# Side-chain swaps in a minibinder against a DUF3303 protein

Our target was a DUF3303 domain-containing protein from Chloroflexota.

Target sequence: MKYMVQIEIDPETGADIEENPQEIMKVTQMWQALKPIGMYFHSSRRAITIIVEAPNEDPLFEALHATWVLTRSYPEISPVVTAEEFPAMLKRVGIGG

Starting minibinder: HRMTREEVVAELERILEELLRNGLSPENIRESAEEILAFYERAKREGASEADLEFVDHVHFRVEFYAQQPFFFSGDSDAKERFEAYLERVLAAQ

Predicted structure:
Amino acid sequence: MKYMVQIEIDPETGADIEENPQEIMKVTQMWQALKPIGMYFHSSRRAITIIVEAPNEDPLFEALHATWVLTRSYPEISPVVTAEEFPAMLKRVGIGG
Amino acid sequence: HRMTREEVVAELERILEELLRNGLSPENIRESAEEILAFYERAKREGASEADLEFVDHVHFRVEFYAQQPFFFSGDSDAKERFEAYLERVLAAQ
Repeated sequence: MKYMVQIEIDPETGADIEENPQEIMKVTQMWQALKPIGMYFHSSRRAITIIVEAPNEDPLFEALHATWVLTRSYPEISPVVTAEEFPAMLKRVGIGG
Repeated sequence: HRMTREEVVAELERILEELLRNGLSPENIRESAEEILAFYERAKREGASEADLEFVDHVHFRVEFYAQQPFFFSGDSDAKERFEAYLERVLAAQ
């Protein structure tokens, strides 16, 4: 299953985090070890979007916890499909007949 | 008196057993997360080791994560089963 992980960091916490680049790098490396399909650092706000494939949320928890310790923000996680997968998903849930 | 690992485990076990007994409703999960956080703060004041505090923190995070994640309450019984299995693993590992 593909997951979209959204990490948003408030401005006060973001300023504190930017003074600790080694902690940012450690958490980034934890996400990179999961071999994400995409990892996007937002250019206009303190946010990261990660697309990662896993059988469920369990393999993500070490990275999720480390992210929370660093940012004090609970990441949002939601299951997603690609545009190519979307028609098959609609058939499975009985839409688009 | 410094809080021992046995005391940390016993209190976490009490909280998690009560959660399993009461059921995994959003309200019960949230209340258990609050109780674990309060215990974390007490354990810190009473001198629990850093390793024991990290363990409590990890358990707190997992419980709080499910309290706040919308997909857990969208009717996905597999997520509730995984959470229950996690809680049982924590209890069994002690």

Every binding outcome here was computed from a predicted structure, and neither was measured.

## The middle of helix 3

We began with H58R/F65L, on the binder's helix 3, and predicted affinity rose. H58 had rested against target H65; arginine kept that contact and added a salt bridge to target E62. Leucine at 65 still met target F61, L64 and I77, and reached Y74 and P75 too. Either swap could have been responsible, and both entered the running best.

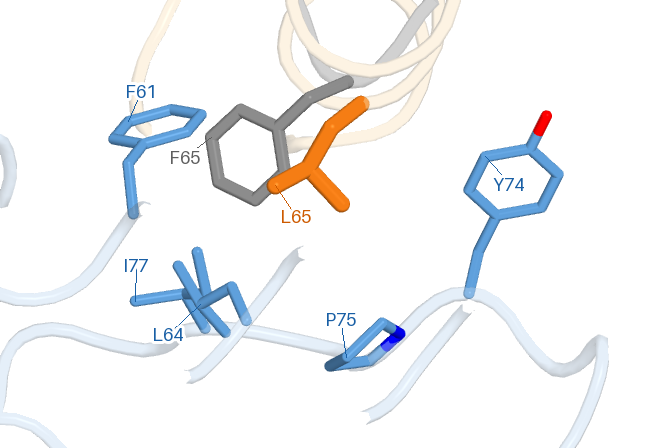
Binder F65L beside target F61, L64, Y74, P75 and I77, with the old side chain gray, the new one orange and target residues blue. Each close-up shows one of several predicted models, with close polar atoms joined by dashes; the text follows the consensus of the predictions, so the two can differ.

Next came R62L/A79N, a far poorer predicted binder. Binder R62 had paired with target D58 and leaned on target F61, while binder A79 only grazed target E57. Leucine cannot form a salt bridge, a plausible cause, but the variant could not be placed reliably on the target.

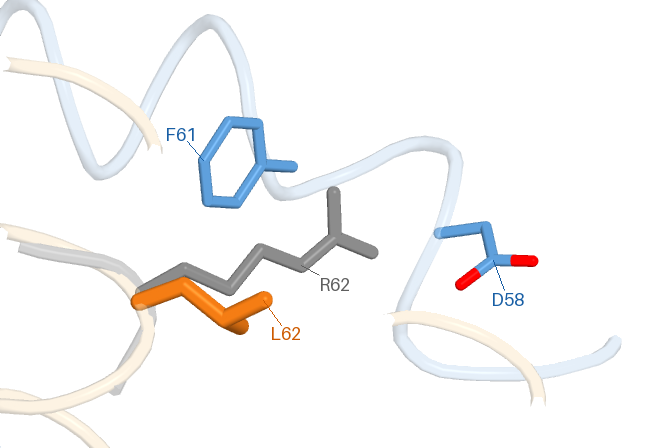
Binder R62L with target D58 and F61.

With R62L/L65K, predicted affinity fell steeply, and again no trustworthy complex emerged. Besides removing the arginine, this variant put a charge where binder L65 had nestled among target F61, L64 and I77. Burying lysine is usually costly, so both swaps were suspects.

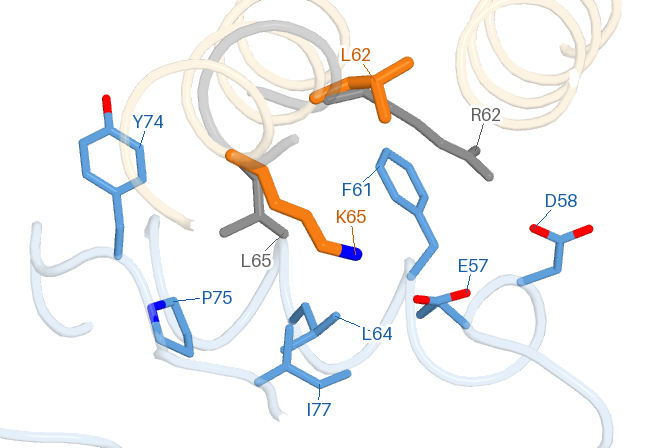
Binder R62L/L65K near target D58, F61, L64 and I77.

F61Y/Y66E was computed to be strongly unfavorable. The binder's F61 had sat among the target's F61, L64, H65, W68 and Y74, and binder Y66 had hydrogen-bonded to target E57. The new arrangement was uncertain, though glutamate might have repelled E57 while giving up a ring's contact with target F61.

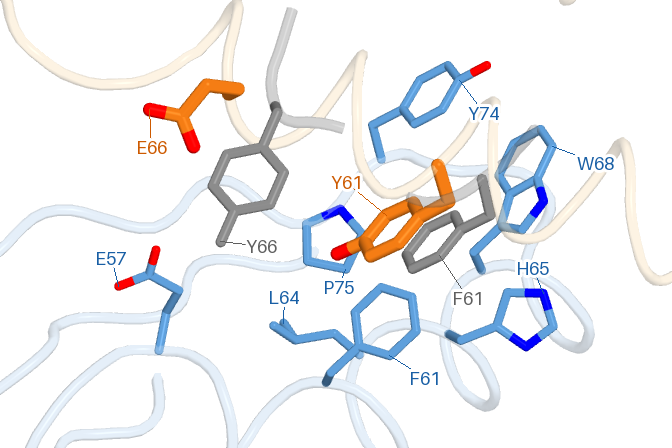
Binder F61Y/Y66E among target E57, F61, H65, W68 and Y74.

F61Y/E64N was expected to reduce affinity. Tyrosine kept the phenylalanine's neighbors, and binder N64 even added a hydrogen bond to target Y74. However, binder L65 lost touch with target Y74, and binder F71 with target E57. Perhaps the new bond did not repay that disturbed packing.

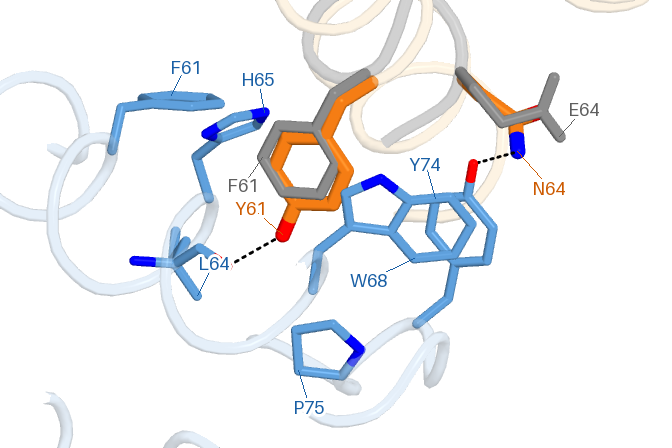
Binder F61Y/E64N with target F61, L64, H65, W68 and Y74.

F61V/L65F gave a better predicted binder and became the running best. The smaller valine let go of target F61, the restored phenylalanine lay against target E57, F61 and I77, and both made backbone hydrogen bonds to target Y74. The whole binder shifted, bringing its L37, Y40 and E54 against target W68, R72 and H65, respectively. Binder D57 gave up its hydrogen bond to target H65, as did binder Q69 to target P75. Less bulk at 61 may have allowed this reseating, but the swaps were not separated.

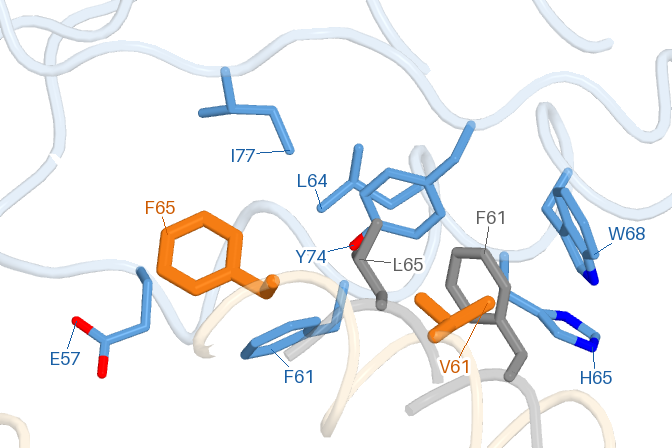
Binder F61V/L65F amid target E57, F61, L64, W68, Y74 and I77.

R62H/F65A was expected to hurt greatly. There was no dependable pose to inspect. Histidine, shorter and mostly neutral, would probably replace arginine poorly opposite target D58, and alanine could hardly cover target F61 and I77 as a ring had.

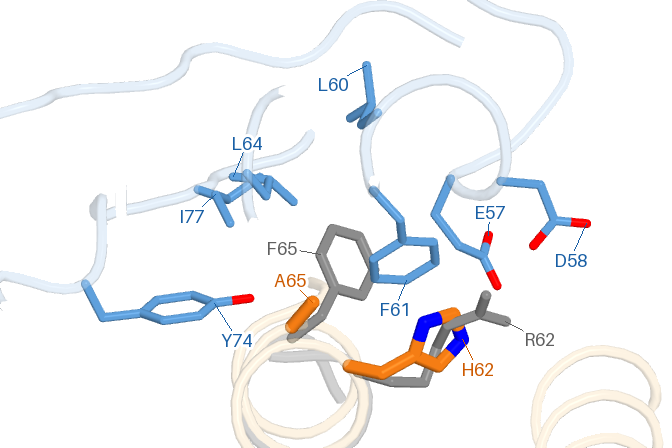
Binder R62H/F65A, laid onto the earlier design's pose, near target E57, D58, F61 and I77.

## Around target H65, W68 and Y74

For D57N/Q68N, predicted affinity dropped sharply. Binder D57 had a salt bridge to target R72 and a hydrogen bond to target W68; asparagine made neither. Binder Q68 had hydrogen-bonded to the backbone of target P75 and I77, whereas N68, one carbon shorter, merely brushed target Y74. Either loss could have mattered.

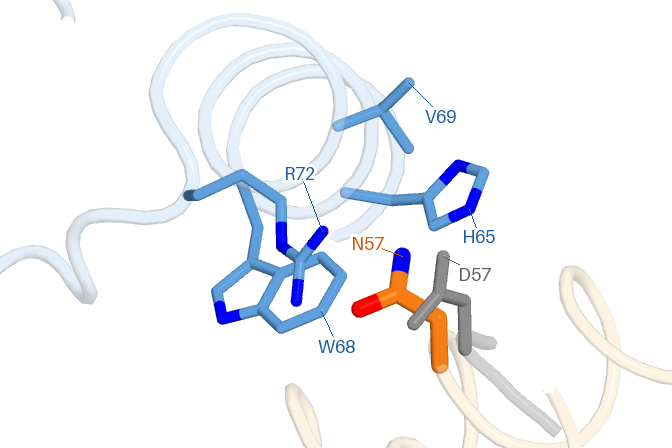
Binder D57N facing target H65, W68, V69 and R72.

E54H/E64Y made a much poorer predicted binder. The new side chains kept the old partners, target H65 and Y74. Yet binder V61 and F65 lost their backbone hydrogen bonds to Y74, which now bonded to binder H60. The bulkier residue at 64 may have upset the fit around that tyrosine.

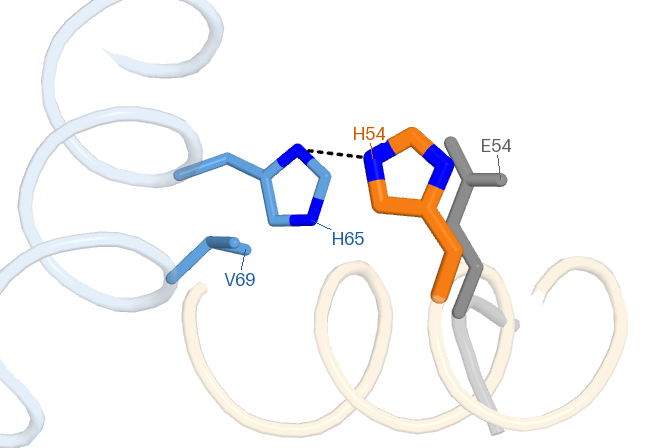
Binder E54H beside target H65 and V69.

Y40D/V61N was computed to be unfavorable. Binder Y40 had lain against target R72, while aspartate only skimmed target W68. Binder N61 gained a hydrogen bond to target H65 but lost target L64, and binder F65 lost its bond to target Y74. Trading packing for polar groups seemed a poor exchange here.

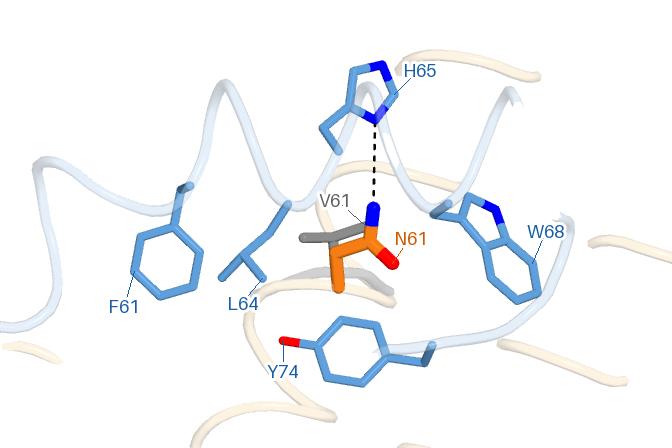
Binder V61N among target F61, L64, H65, W68 and Y74.

D57S/A79L left predicted affinity about the same, so it was not kept. Serine gave up the salt bridge to target R72 but hydrogen-bonded to target H65, and binder Y40 gained a bond to R72. Leucine at 79 hardly reached the target. The bridge thus looked replaceable, which cast some suspicion back on Q68N.

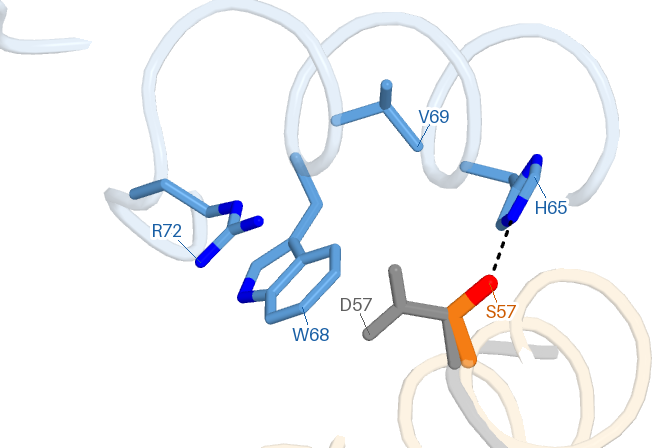
Binder D57S with target H65, W68, V69 and R72.

## Along target D58, F61 and E62

R62F/P70D was expected to reduce affinity greatly. Phenylalanine preserved the contact with target F61 but could not pair with target D58. Binder position 70 had no lasting contact before or after. That pointed to the missing salt bridge, although removing a loop proline could also have cost something.

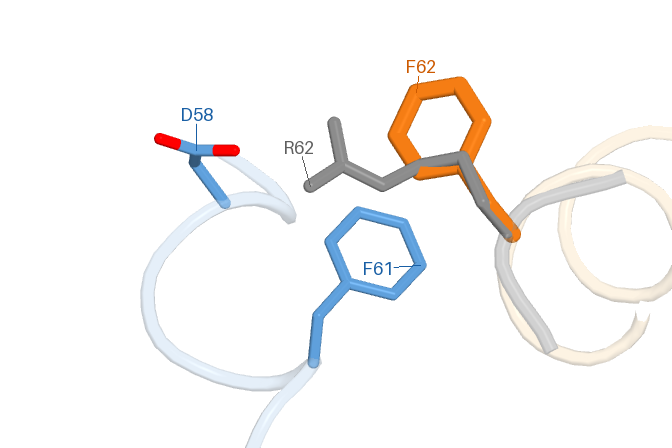
Binder R62F next to target D58 and F61.

Predicted affinity fell with V61F/Q68R. The large ring regained target F61, but the binder shifted, and its L37, Y40 and E54 lost their contacts. Arginine at 68 still touched target Y74 without glutamine's bonds to the target backbone. This supported the idea that size at 61 influenced the seating.

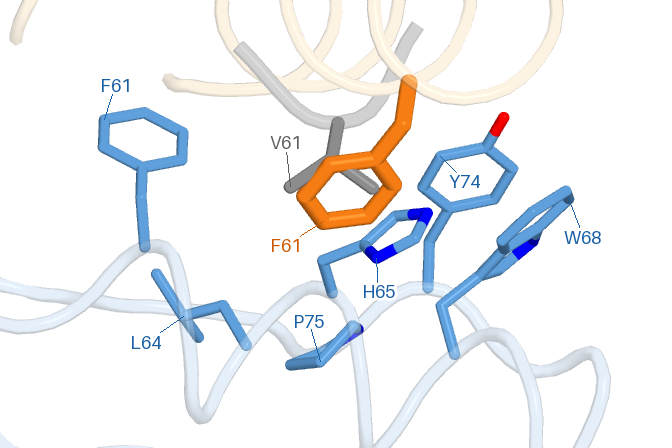
Binder V61F amid target F61, L64, H65, W68 and Y74.

R58N/A79Y was computed to be highly unfavorable. Asparagine stayed against target H65 but lost the salt bridge to target E62, while tyrosine at 79 found no steady partner. Losing the charge pair seemed the likelier cause.

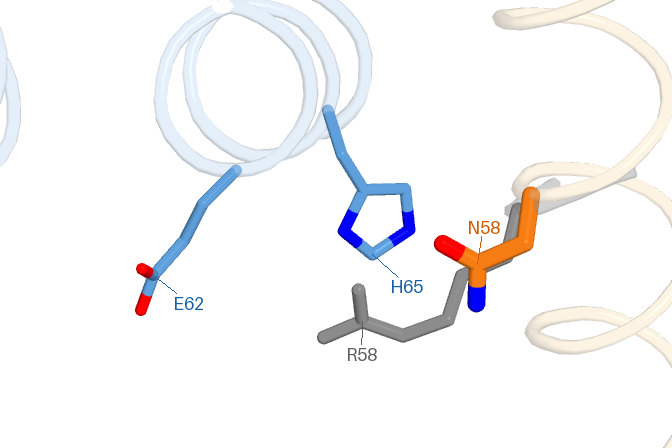
Binder R58N opposite target E62 and H65.

## The rim of the interface

H60F/Q69V was expected to enhance affinity, and both swaps joined the running best. Phenylalanine met target W68 as histidine had, but with a more hydrophobic ring. In the binder's loop, Q69 had been left without a stable contact, and valine settled against target I77 and P79. Both plausibly buried more nonpolar surface.

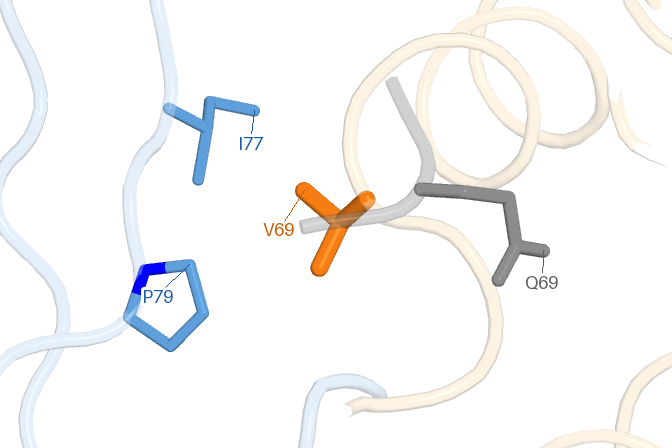
Binder Q69V beside target I77 and P79.

With H1S/E64Q, predicted affinity was essentially unchanged, and the running best stood. Binder position 1 made no steady contact either way, and glutamine rested on target Y74 as glutamate had, suggesting that the charge mattered little. Binder Q68 lost its bond to the backbone of target I77 without evident cost.

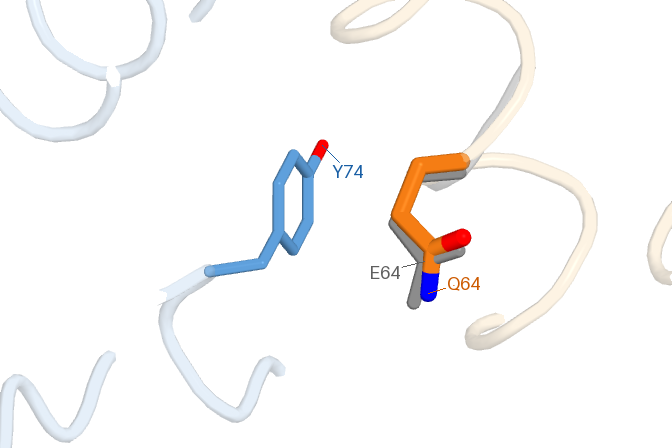
Binder E64Q with target Y74.

## The interface as a whole

The best design overall carried H58R/H60F/F61V/Q69V, with position 65 back at phenylalanine. It was a far better predicted binder than the start, with a confidently modelled interface.

Final sequence: HRMTREEVVAELERILEELLRNGLSPENIRESAEEILAFYERAKREGASEADLEFVDRVFVRVEFYAQVPFFFSGDSDAKERFEAYLERVLAAQ

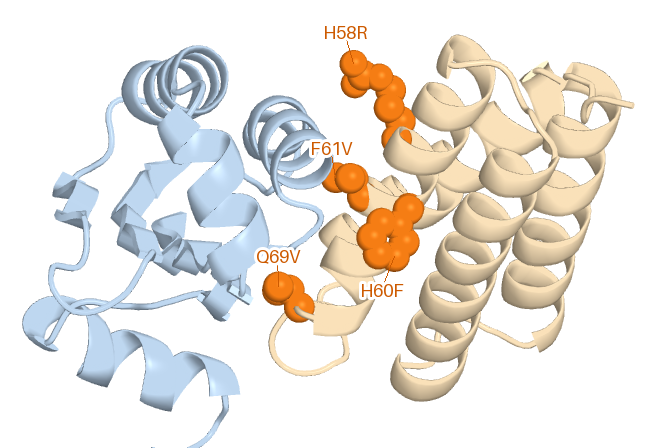
The final complex, with the target pale blue, the binder pale orange and side chains that differ from the start as orange spheres.

So what did this target want? Swaps always came in pairs, so each position's role remained an inference. The predictions favored a binder built around helix 3, with arginines at 58 and 62 facing target E62 and D58. For the hydrophobic center they favored a small nonpolar valine at 61 together with phenylalanine at 65. Binder Q68 reached the target backbone, while binder Y66 and R82 held target E57. At the rim, nonpolar F60 and V69 on the binder suited target W68, I77 and P79.

On the binder, serine at 57 and glutamine at 64 appeared tolerable. The predictions went against variants that removed either arginine from helix 3, put a polar residue or tyrosine at 61, returned its ring once the binder had reseated, placed lysine or alanine at 65, set an acid at 66, or replaced Q68.